Nanobody design against a Pseudomonas carbon storage regulator

Target, the carbon storage regulator: MPLVLTRRSGESLFLHMHPDADQAQLLKKLATTGIEIRLGEITGSQARIHISAPDDISVQREELLWK

Starting nanobody binder, numbered sequentially rather than by an antibody scheme: QVQLQESGGGLVQAGGSLRLSCAASGSSISDDPVGWYRQAPGKEREFVAGILSTGSTRYADSVKGRFTISRDNAKNTVYLQMNSLKPEDTAVYYCAVIRFTGRSRDDDDPDVYKYWGQGTQVTVSS

Folding the sequences together gives this model.
Amino acid sequence: MPLVLTRRSGESLFLHMHPDADQAQLLKKLATTGIEIRLGEITGSQARIHISAPDDISVQREELLWK
Amino acid sequence: QVQLQESGGGLVQAGGSLRLSCAASGSSISDDPVGWYRQAPGKEREFVAGILSTGSTRYADSVKGRFTISRDNAKNTVYLQMNSLKPEDTAVYYCAVIRFTGRSRDDDDPDVYKYWGQGTQVTVSS
Repeated sequence: MPLVLTRRSGESLFLHMHPDADQAQLLKKLATTGIEIRLGEITGSQARIHISAPDDISVQREELLWK
Repeated sequence: QVQLQESGGGLVQAGGSLRLSCAASGSSISDDPVGWYRQAPGKEREFVAGILSTGSTRYADSVKGRFTISRDNAKNTVYLQMNSLKPEDTAVYYCAVIRFTGRSRDDDDPDVYKYWGQGTQVTVSS
């Protein structure tokens, strides 16, 4: 399922592997399906970002790192 | 295991400047997000500034335009240049190296571990 997030200019997302992931299977998925990142609707200073990645890839908004 | 040592704190008059250093040992931090935090007595620790491995920077509103975070990967060190200091900047300043844990699948839940330094005292007199 695609994840939908909003980002402003200069804001980041982090994609990283879950520690419990099957690394060999994840590499296969990346080599075949890959990761799609699609720029969606832009409203004012915000853009919608659609991310489709294997389930073993975590997507995290940058601001949560600093909490 | 990464180990962090802050330095450069001290007593300074309002309007003055200090440069804090966060030197890392035990492992390289060049690929890690690094943050500076501060804690005044009786208050919660608060975010001050952050730098990503790409060099991109973030600042708390209270310090924007006055503080600059920077990174020197050759020295495995992160700096905080503090200018135009105010009495309300008085606090113990801590650096933290942030590493992903991957324990949560909820994108609203922090998925990181912070390795903290011991802190350095900054005191700004009026």

None of these binders was made or tested, and all structures and binding effects are computed predictions.

Design 1. The first mutations were G50->A + R103->N. Binder G50, in CDR2, lay at the edge of target W66, and R103, in CDR3, grazed target P19. Where both were made, predicted affinity slipped, so the starting sequence remained the current lead. A50 packed against W66, while N103 only brushed target H18. An added methyl group may crowd the tryptophan, but the contacts did not show which mutation was responsible.

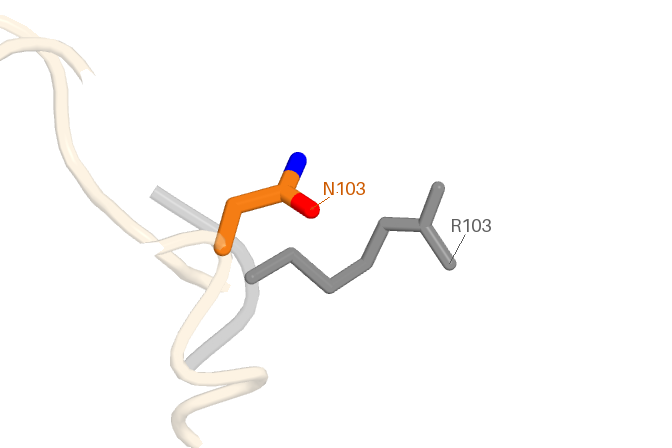
Binder mutation R103->N, with no target residue near enough to draw; close-ups show old side chains in gray, new ones in orange and target residues in blue. Here and below, any dashes link polar atoms that lie close in one sampled model; a bond that most other predictions lack is treated as absent in the text.

Design 2. In D107->R + K114->H, both in CDR3, the aspartate had lightly touched target R61 and L64, and the lysine had hydrogen-bonded to the backbone of target L65 and K67. The variant was predicted to be about as good a binder as the current lead, which was kept. R107 packed on target L3, and H114 retained both hydrogen bonds. Histidine could apparently stand in for lysine as a donor.

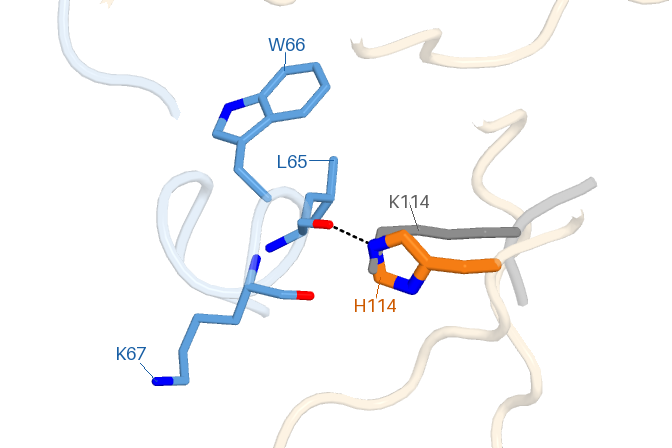
Binder mutation K114->H beside target L65, W66 and K67.

Design 3. R105->Y replaced a CDR3 arginine that formed a salt bridge with target D20. The mutation was binding-neutral in the prediction and was not adopted. Y105 made no lasting contact with the target, so the bridge was probably worth little. Exposed charge pairs often are, because water solvates the separated charges well.

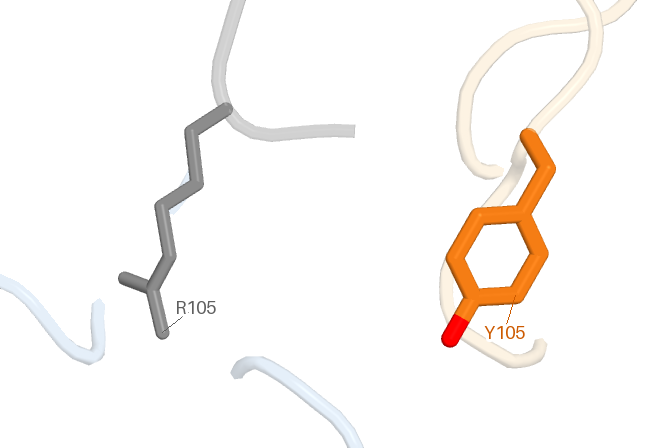
Binder mutation R105->Y, with no target residue close enough to be drawn.

Design 4. R58->Y + F100->H altered two contact residues. R58, in CDR2, packed and paired charges with target E62 and hydrogen-bonded to the backbone of target G10. F100, in CDR3, rested on target F14, H16 and L65. Once the pair was introduced, the nanobody became a far weaker predicted binder, and the lead stood. No reliable bound structure emerged. Losing the positive charge or making position 100 more polar could each have contributed.

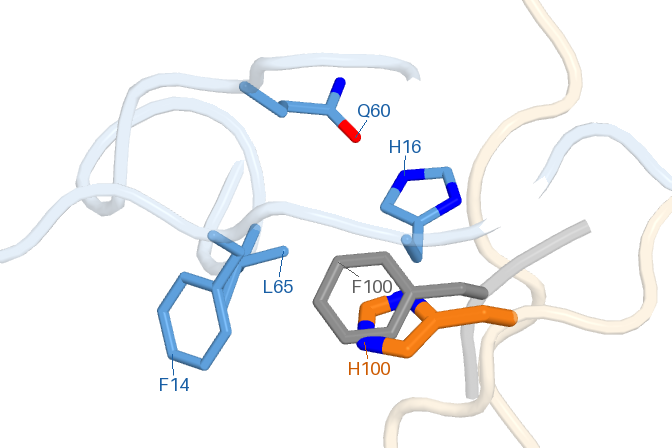
Binder mutation F100->H with target F14, H16, Q60 and L65.

Design 5. D107->R was tried alone, replacing the aspartate that grazed target R61 and L64. Where only this mutation was made, predicted affinity was preserved, and the lead did not change. R107 again packed on target L3, a contact that seemed to add little. Comparison with design 2 also suggested that K114->H had been roughly neutral.

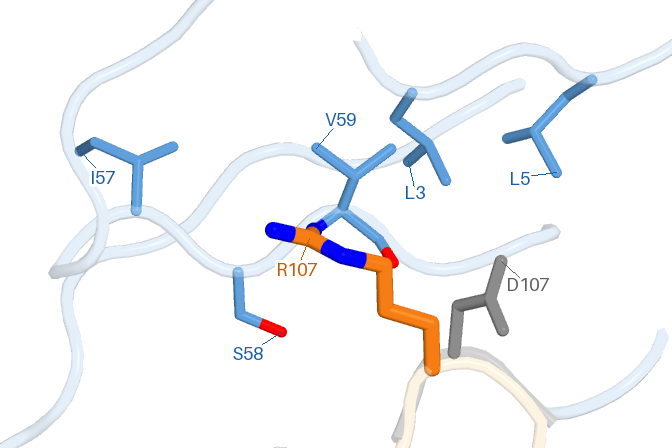
Binder mutation D107->R among target L3, L5, I57, S58 and V59.

Design 6. L52->F + R105->L changed a CDR2 leucine lying against target F14 and W66, along with the arginine paired with target D20. The variant was predicted to be a worse binder than the current lead and was set aside. F52 kept both contacts and reached target E62, while L105 just grazed target L3. Elsewhere, binder R58 lost its bond to target G10, and binder F100 left target F14. Since R105 had been dispensable in design 3, the bulkier F52 was the likelier cause, though it was not tested alone.

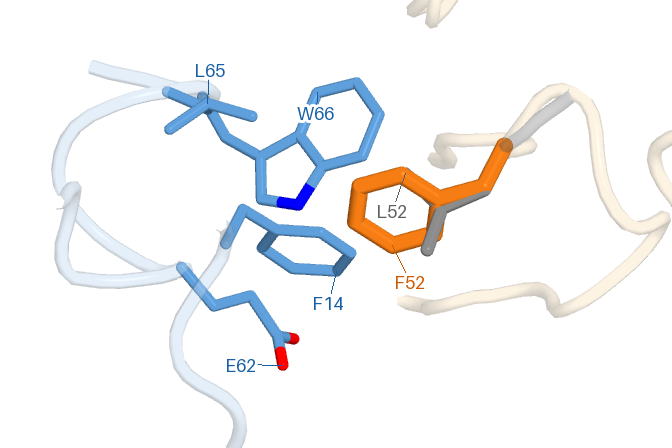
Binder mutation L52->F with target F14, E62, L65 and W66.

Design 7. F100->T exchanged the CDR3 ring that covered target F14, H16 and L65 for a short side chain with a hydroxyl. It was a predicted loss for binding and was not kept. The variant could not be placed on the target with confidence. As a single mutation, it showed that position 100 mattered, probably because threonine was too small or too polar to cover this patch.

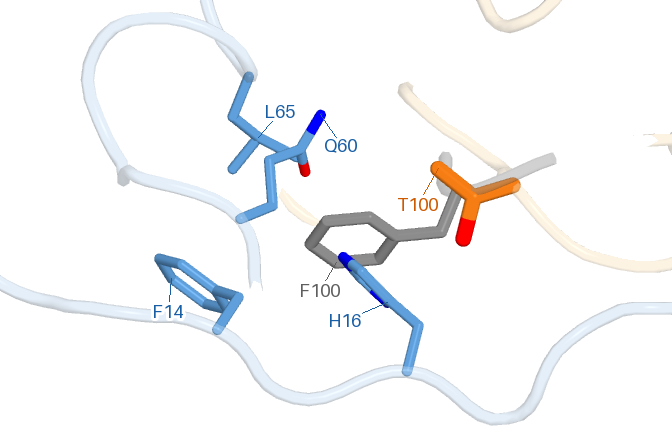
Binder mutation F100->T near target F14, H16, Q60 and L65.

Design 8. In G35->R + S56->G, the CDR1 glycine had marginal contact with target W66, and the CDR2 serine had no persistent partner. Once both were introduced, the nanobody became a much weaker predicted binder, leaving the lead in place. No trustworthy complex was obtained. Arginine may have filled space that W66 needed, although a more flexible CDR2 could also have played a part.

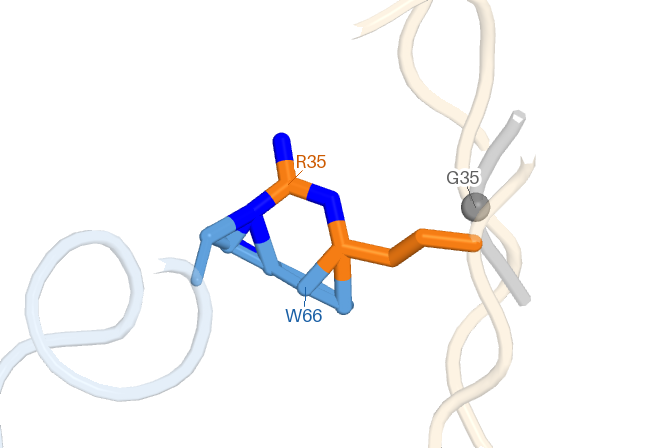
Binder mutation G35->R next to target W66.

Design 9. G50->S + F100->Y added a hydroxyl at each of two sites: the glycine bordering target W66, and the phenylalanine on target F14, H16 and L65. Where these were combined, predicted affinity fell steeply, and neither was carried forward. The binding geometry was uncertain. Burying a hydroxyl without a partner costs energy, which might have applied at either site.

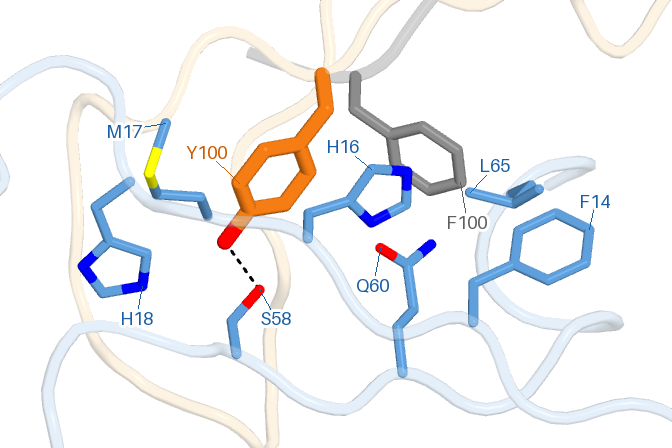
Binder mutation F100->Y with target F14, H16, M17, H18, S58, Q60 and L65.

Design 10. G50->E + S56->Y enlarged two CDR2 residues, the first barely in reach of target W66 and the second without a steady contact. The variant was predicted to be a far worse binder than the current lead, which stayed. It too lacked a dependable bound structure. Every design with a side chain at position 50 had now fared worse, consistent with W66 needing that room, but each had carried a second mutation.

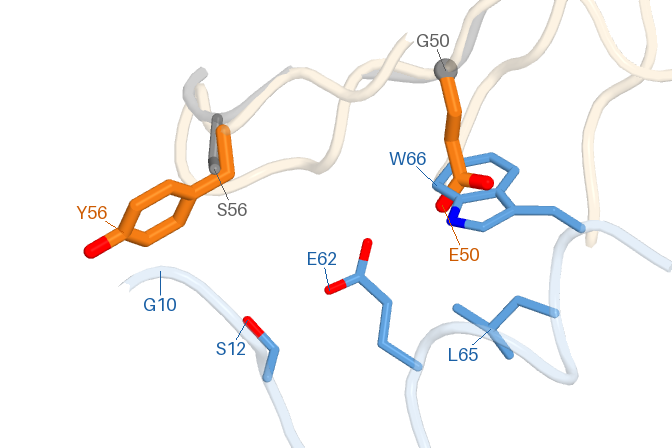
Binder mutations G50->E + S56->Y with target G10, S12, E62, L65 and W66.

Design 11. D107->R + D108->Y replaced neighboring CDR3 aspartates. D107 had skimmed target R61 and L64, and D108 had formed a salt bridge with R61. The pair was a predicted gain for binding, and this design became the current lead. R107 packed on target L3 and D55, made a salt bridge with D55, and hydrogen-bonded to the backbone of target P54, D55 and I57. Y108 packed on target L3 and V59 and bonded to the backbone of target V4. The main chains of binder R107 and D109 both paired with that of V59, much as strands do in a sheet, and D109 also bonded to the backbone of R61. Because D107->R alone had been neutral, the tyrosine probably seated the loop on the hydrophobic strand residues and let the arginine reach its partners. D108->Y was not tested alone.

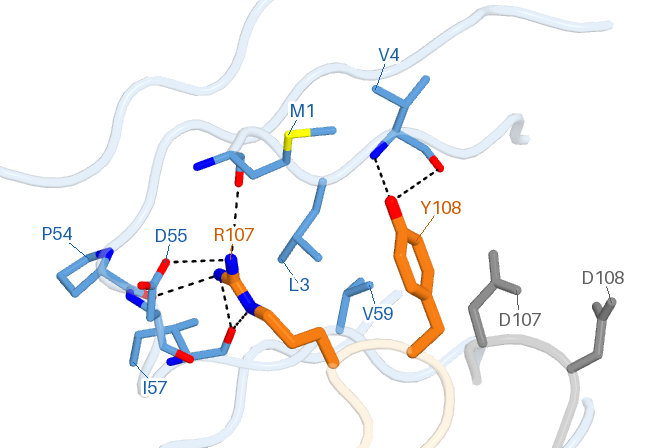
Binder mutations D107->R + D108->Y with target M1, L3, V4, P54, D55, I57 and V59.

Design 12. G102->W put a large ring on a CDR3 glycine that had only brushed target P19. Once it was introduced, the nanobody became a tighter predicted binder and took over as the current lead, retaining R107 and Y108. W102 lay across target H16, M17, H18 and P19, where a strand runs into a loop. Its broad, flat face probably buried surface that glycine had left open. Nearby, binder R105 switched its salt bridge from target D20 to D56 and binder F100 left target F14, while in CDR2, R58 gained packing on target E62 and W66.

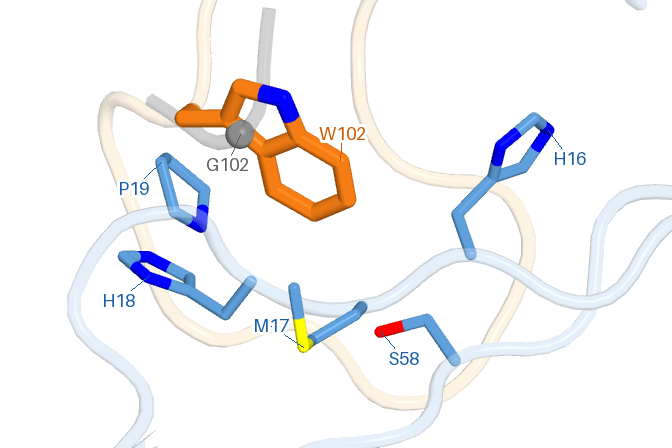
Binder mutation G102->W against target H16, M17, H18, P19 and S58.

Design 13. P33->W replaced a CDR1 proline that packed on target W66. Where this mutation was made, predicted affinity dropped sharply, and design 12 remained the lead. W33 touched target F14, E62, L65 and W66, but binder Y108 lost its packing on target V59. More contacts did not mean a better fit. The large ring may have displaced the binder at an already filled site, or the loop may have needed proline's rigidity.

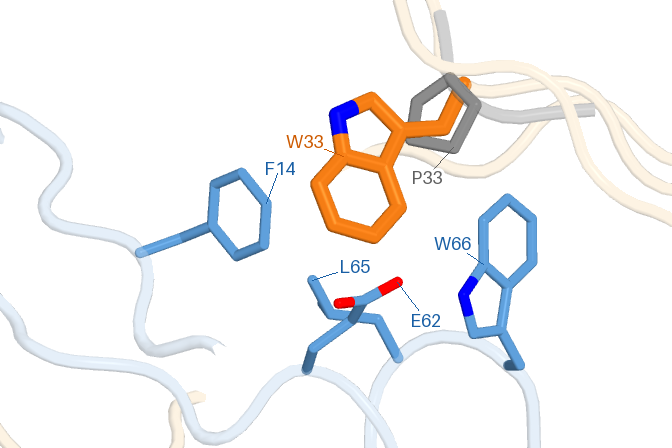
Binder mutation P33->W with target F14, E62, L65 and W66.

Design 14. R107->H shortened the CDR3 residue that packed on target L3, paired with target D55 and bonded to the backbone of target P54, D55 and I57. The variant was predicted to be a much worse binder than the current lead and was dropped. H107 still touched D55, bonded to its backbone and kept the main-chain bond to target V59. The salt bridge and the other contacts disappeared, and binder Y108 shifted from V59 toward target L5. Histidine, shorter and mostly uncharged, apparently could not replace arginine's reach and multiple donors.

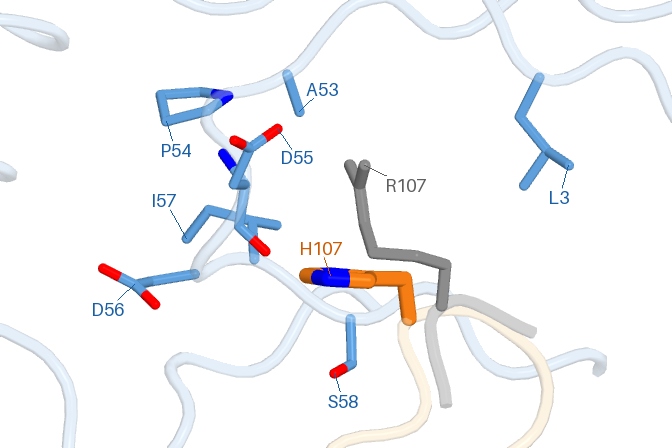
Binder mutation R107->H with target L3, A53, P54, D55, D56, I57 and S58.

Design 15. P110->E changed a CDR3 proline that lay against target S58 and Q60. It was a large predicted loss for binding, so the lead was unchanged. E110 made a backbone hydrogen bond to Q60 but lost the packing. Proline probably both covered this part of the target strand and stiffened the loop, tasks poorly suited to a flexible, charged side chain.

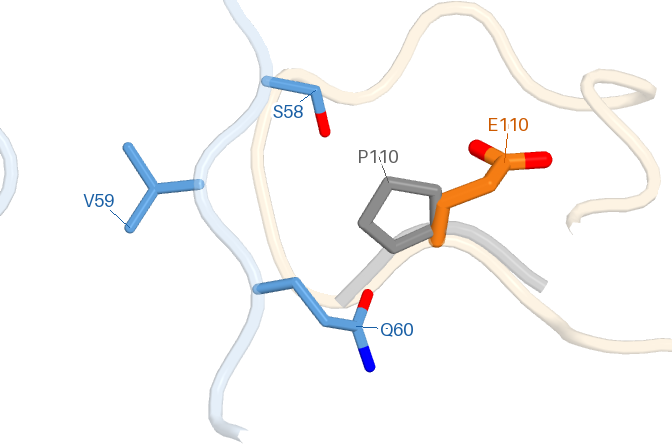
Binder mutation P110->E beside target S58, V59 and Q60.

Design 16. R107->V placed a small hydrophobic residue where arginine had engaged target L3, P54, D55 and I57. Once it was introduced, the nanobody became a far weaker predicted binder, and the lead kept its arginine. V107 retained only the main-chain bond to target V59. Binder Y108 also lost its bond to target V4 and its packing on V59. As in design 14, removing the arginine disturbed the tyrosine, suggesting that the two supported each other.

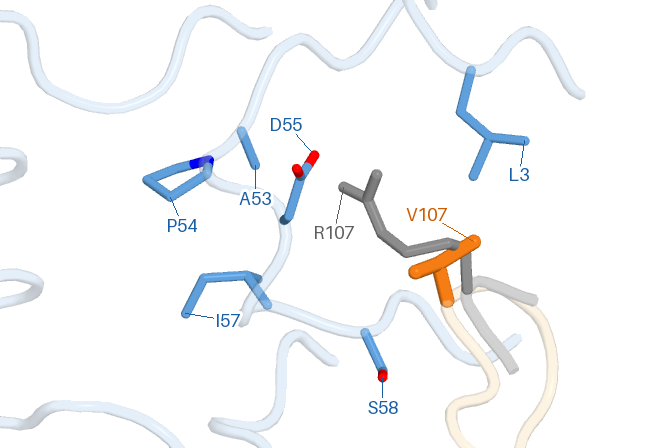
Binder mutation R107->V with target L3, A53, P54, D55, I57 and S58.

Design 17. W102->G + R107->H removed the ring lying on target H16 through P19 and replaced the arginine anchored at target D55. Where both were made, predicted affinity fell heavily, and the lead held. G102 merely grazed P19. H107 packed on target D55, I57 and S58 and made backbone hydrogen bonds, but no salt bridge, and binder Y108 again lost target V4 and V59. The result agreed with designs 12 and 14, although it could not divide the loss between the mutations.

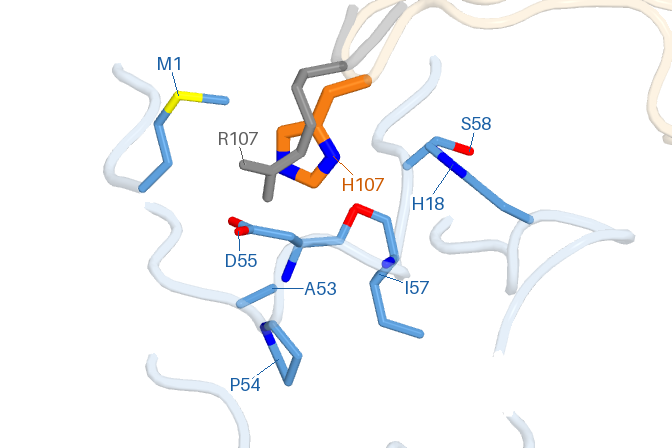
Binder mutation R107->H with target M1, H18, A53, P54, D55, I57 and S58.

Design 18. In V34->E + Y108->L, the CDR1 valine had slight contact with target W66, while the CDR3 tyrosine packed on target L3 and V59 and bonded to the V4 backbone. The variant was predicted to be a far worse binder than the current lead and was not adopted. E34 still only grazed W66. L108 kept V59 alone, and binder R107 lost its bond to the backbone of target D55. Leucine's lack of a ring and hydroxyl could explain the loss, but so could a charge at position 34, which usually faces the nanobody core.

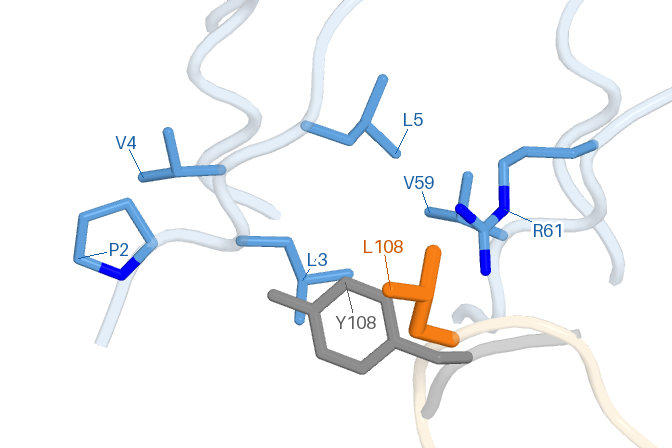
Binder mutation Y108->L with target P2, L3, V4, L5, V59 and R61.

Design 19. F100->L replaced the CDR3 phenylalanine, which in the current lead packed on target H16, Q60 and L65. The mutation was predicted to be binding-neutral, and the lead retained F100. L100 packed only on H16, and binder P110 gained a backbone hydrogen bond to Q60. Set beside the more polar residues tried earlier, this suggested that a sizable nonpolar side chain mattered more than a ring, though the newer CDR3 contacts may also have made the position more forgiving.

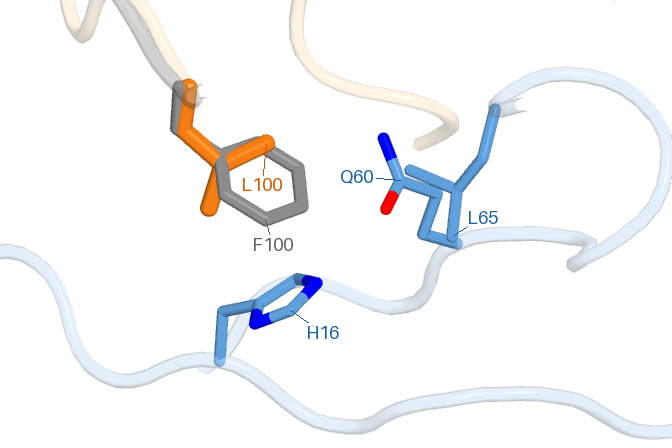
Binder mutation F100->L with target H16, Q60 and L65.

The best design overall was design 12, carrying G102->W + D107->R + D108->Y. It was predicted to bind far better than the starting nanobody, with moderate confidence in the modelled interface.

Final sequence: QVQLQESGGGLVQAGGSLRLSCAASGSSISDDPVGWYRQAPGKEREFVAGILSTGSTRYADSVKGRFTISRDNAKNTVYLQMNSLKPEDTAVYYCAVIRFTWRSRDRYDPDVYKYWGQGTQVTVSS

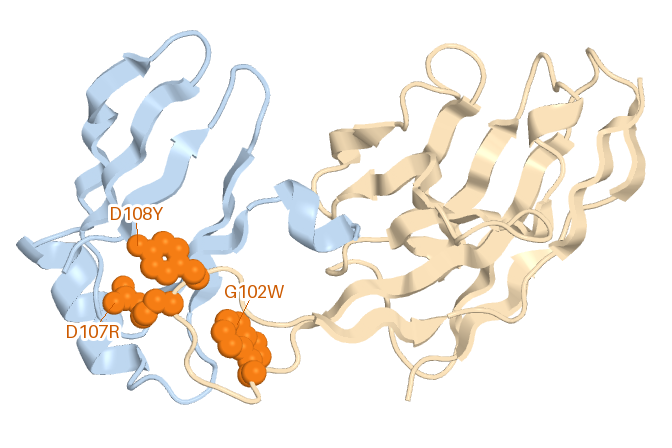
The whole final complex, with the target in pale blue, the binder in pale orange and the side chains that differ from the start as orange spheres.

The predictions favored a binder that enclosed the target's helical W66 with nonpolar and aromatic side chains, here P33, Y37, F47, L52 and I98. Binder R58 supplied a positive charge for target E62, and position 114 a hydrogen-bond donor for the target's terminal backbone. Added bulk around W66 was disfavored, most clearly at binder position 33 and, with less certainty, at 35, 50 and 52.

Along the target strand from I57 to R61, the predictions favored main-chain pairing with CDR3, supported by arginine at 107 for target D55 and the nearby backbone, tyrosine at 108 for target L3, V4 and V59, and proline at 110 for target S58 and Q60. Binder D109 provided the salt bridge to target R61. The target's H16 to P19 stretch was best covered by tryptophan at 102, with phenylalanine or leucine alongside at 100, whereas the exposed arginine at 105 appeared replaceable in the starting design. The mutations to avoid, on these predictions, were shorter residues at 107, glutamate at 110 and small or polar side chains at 100.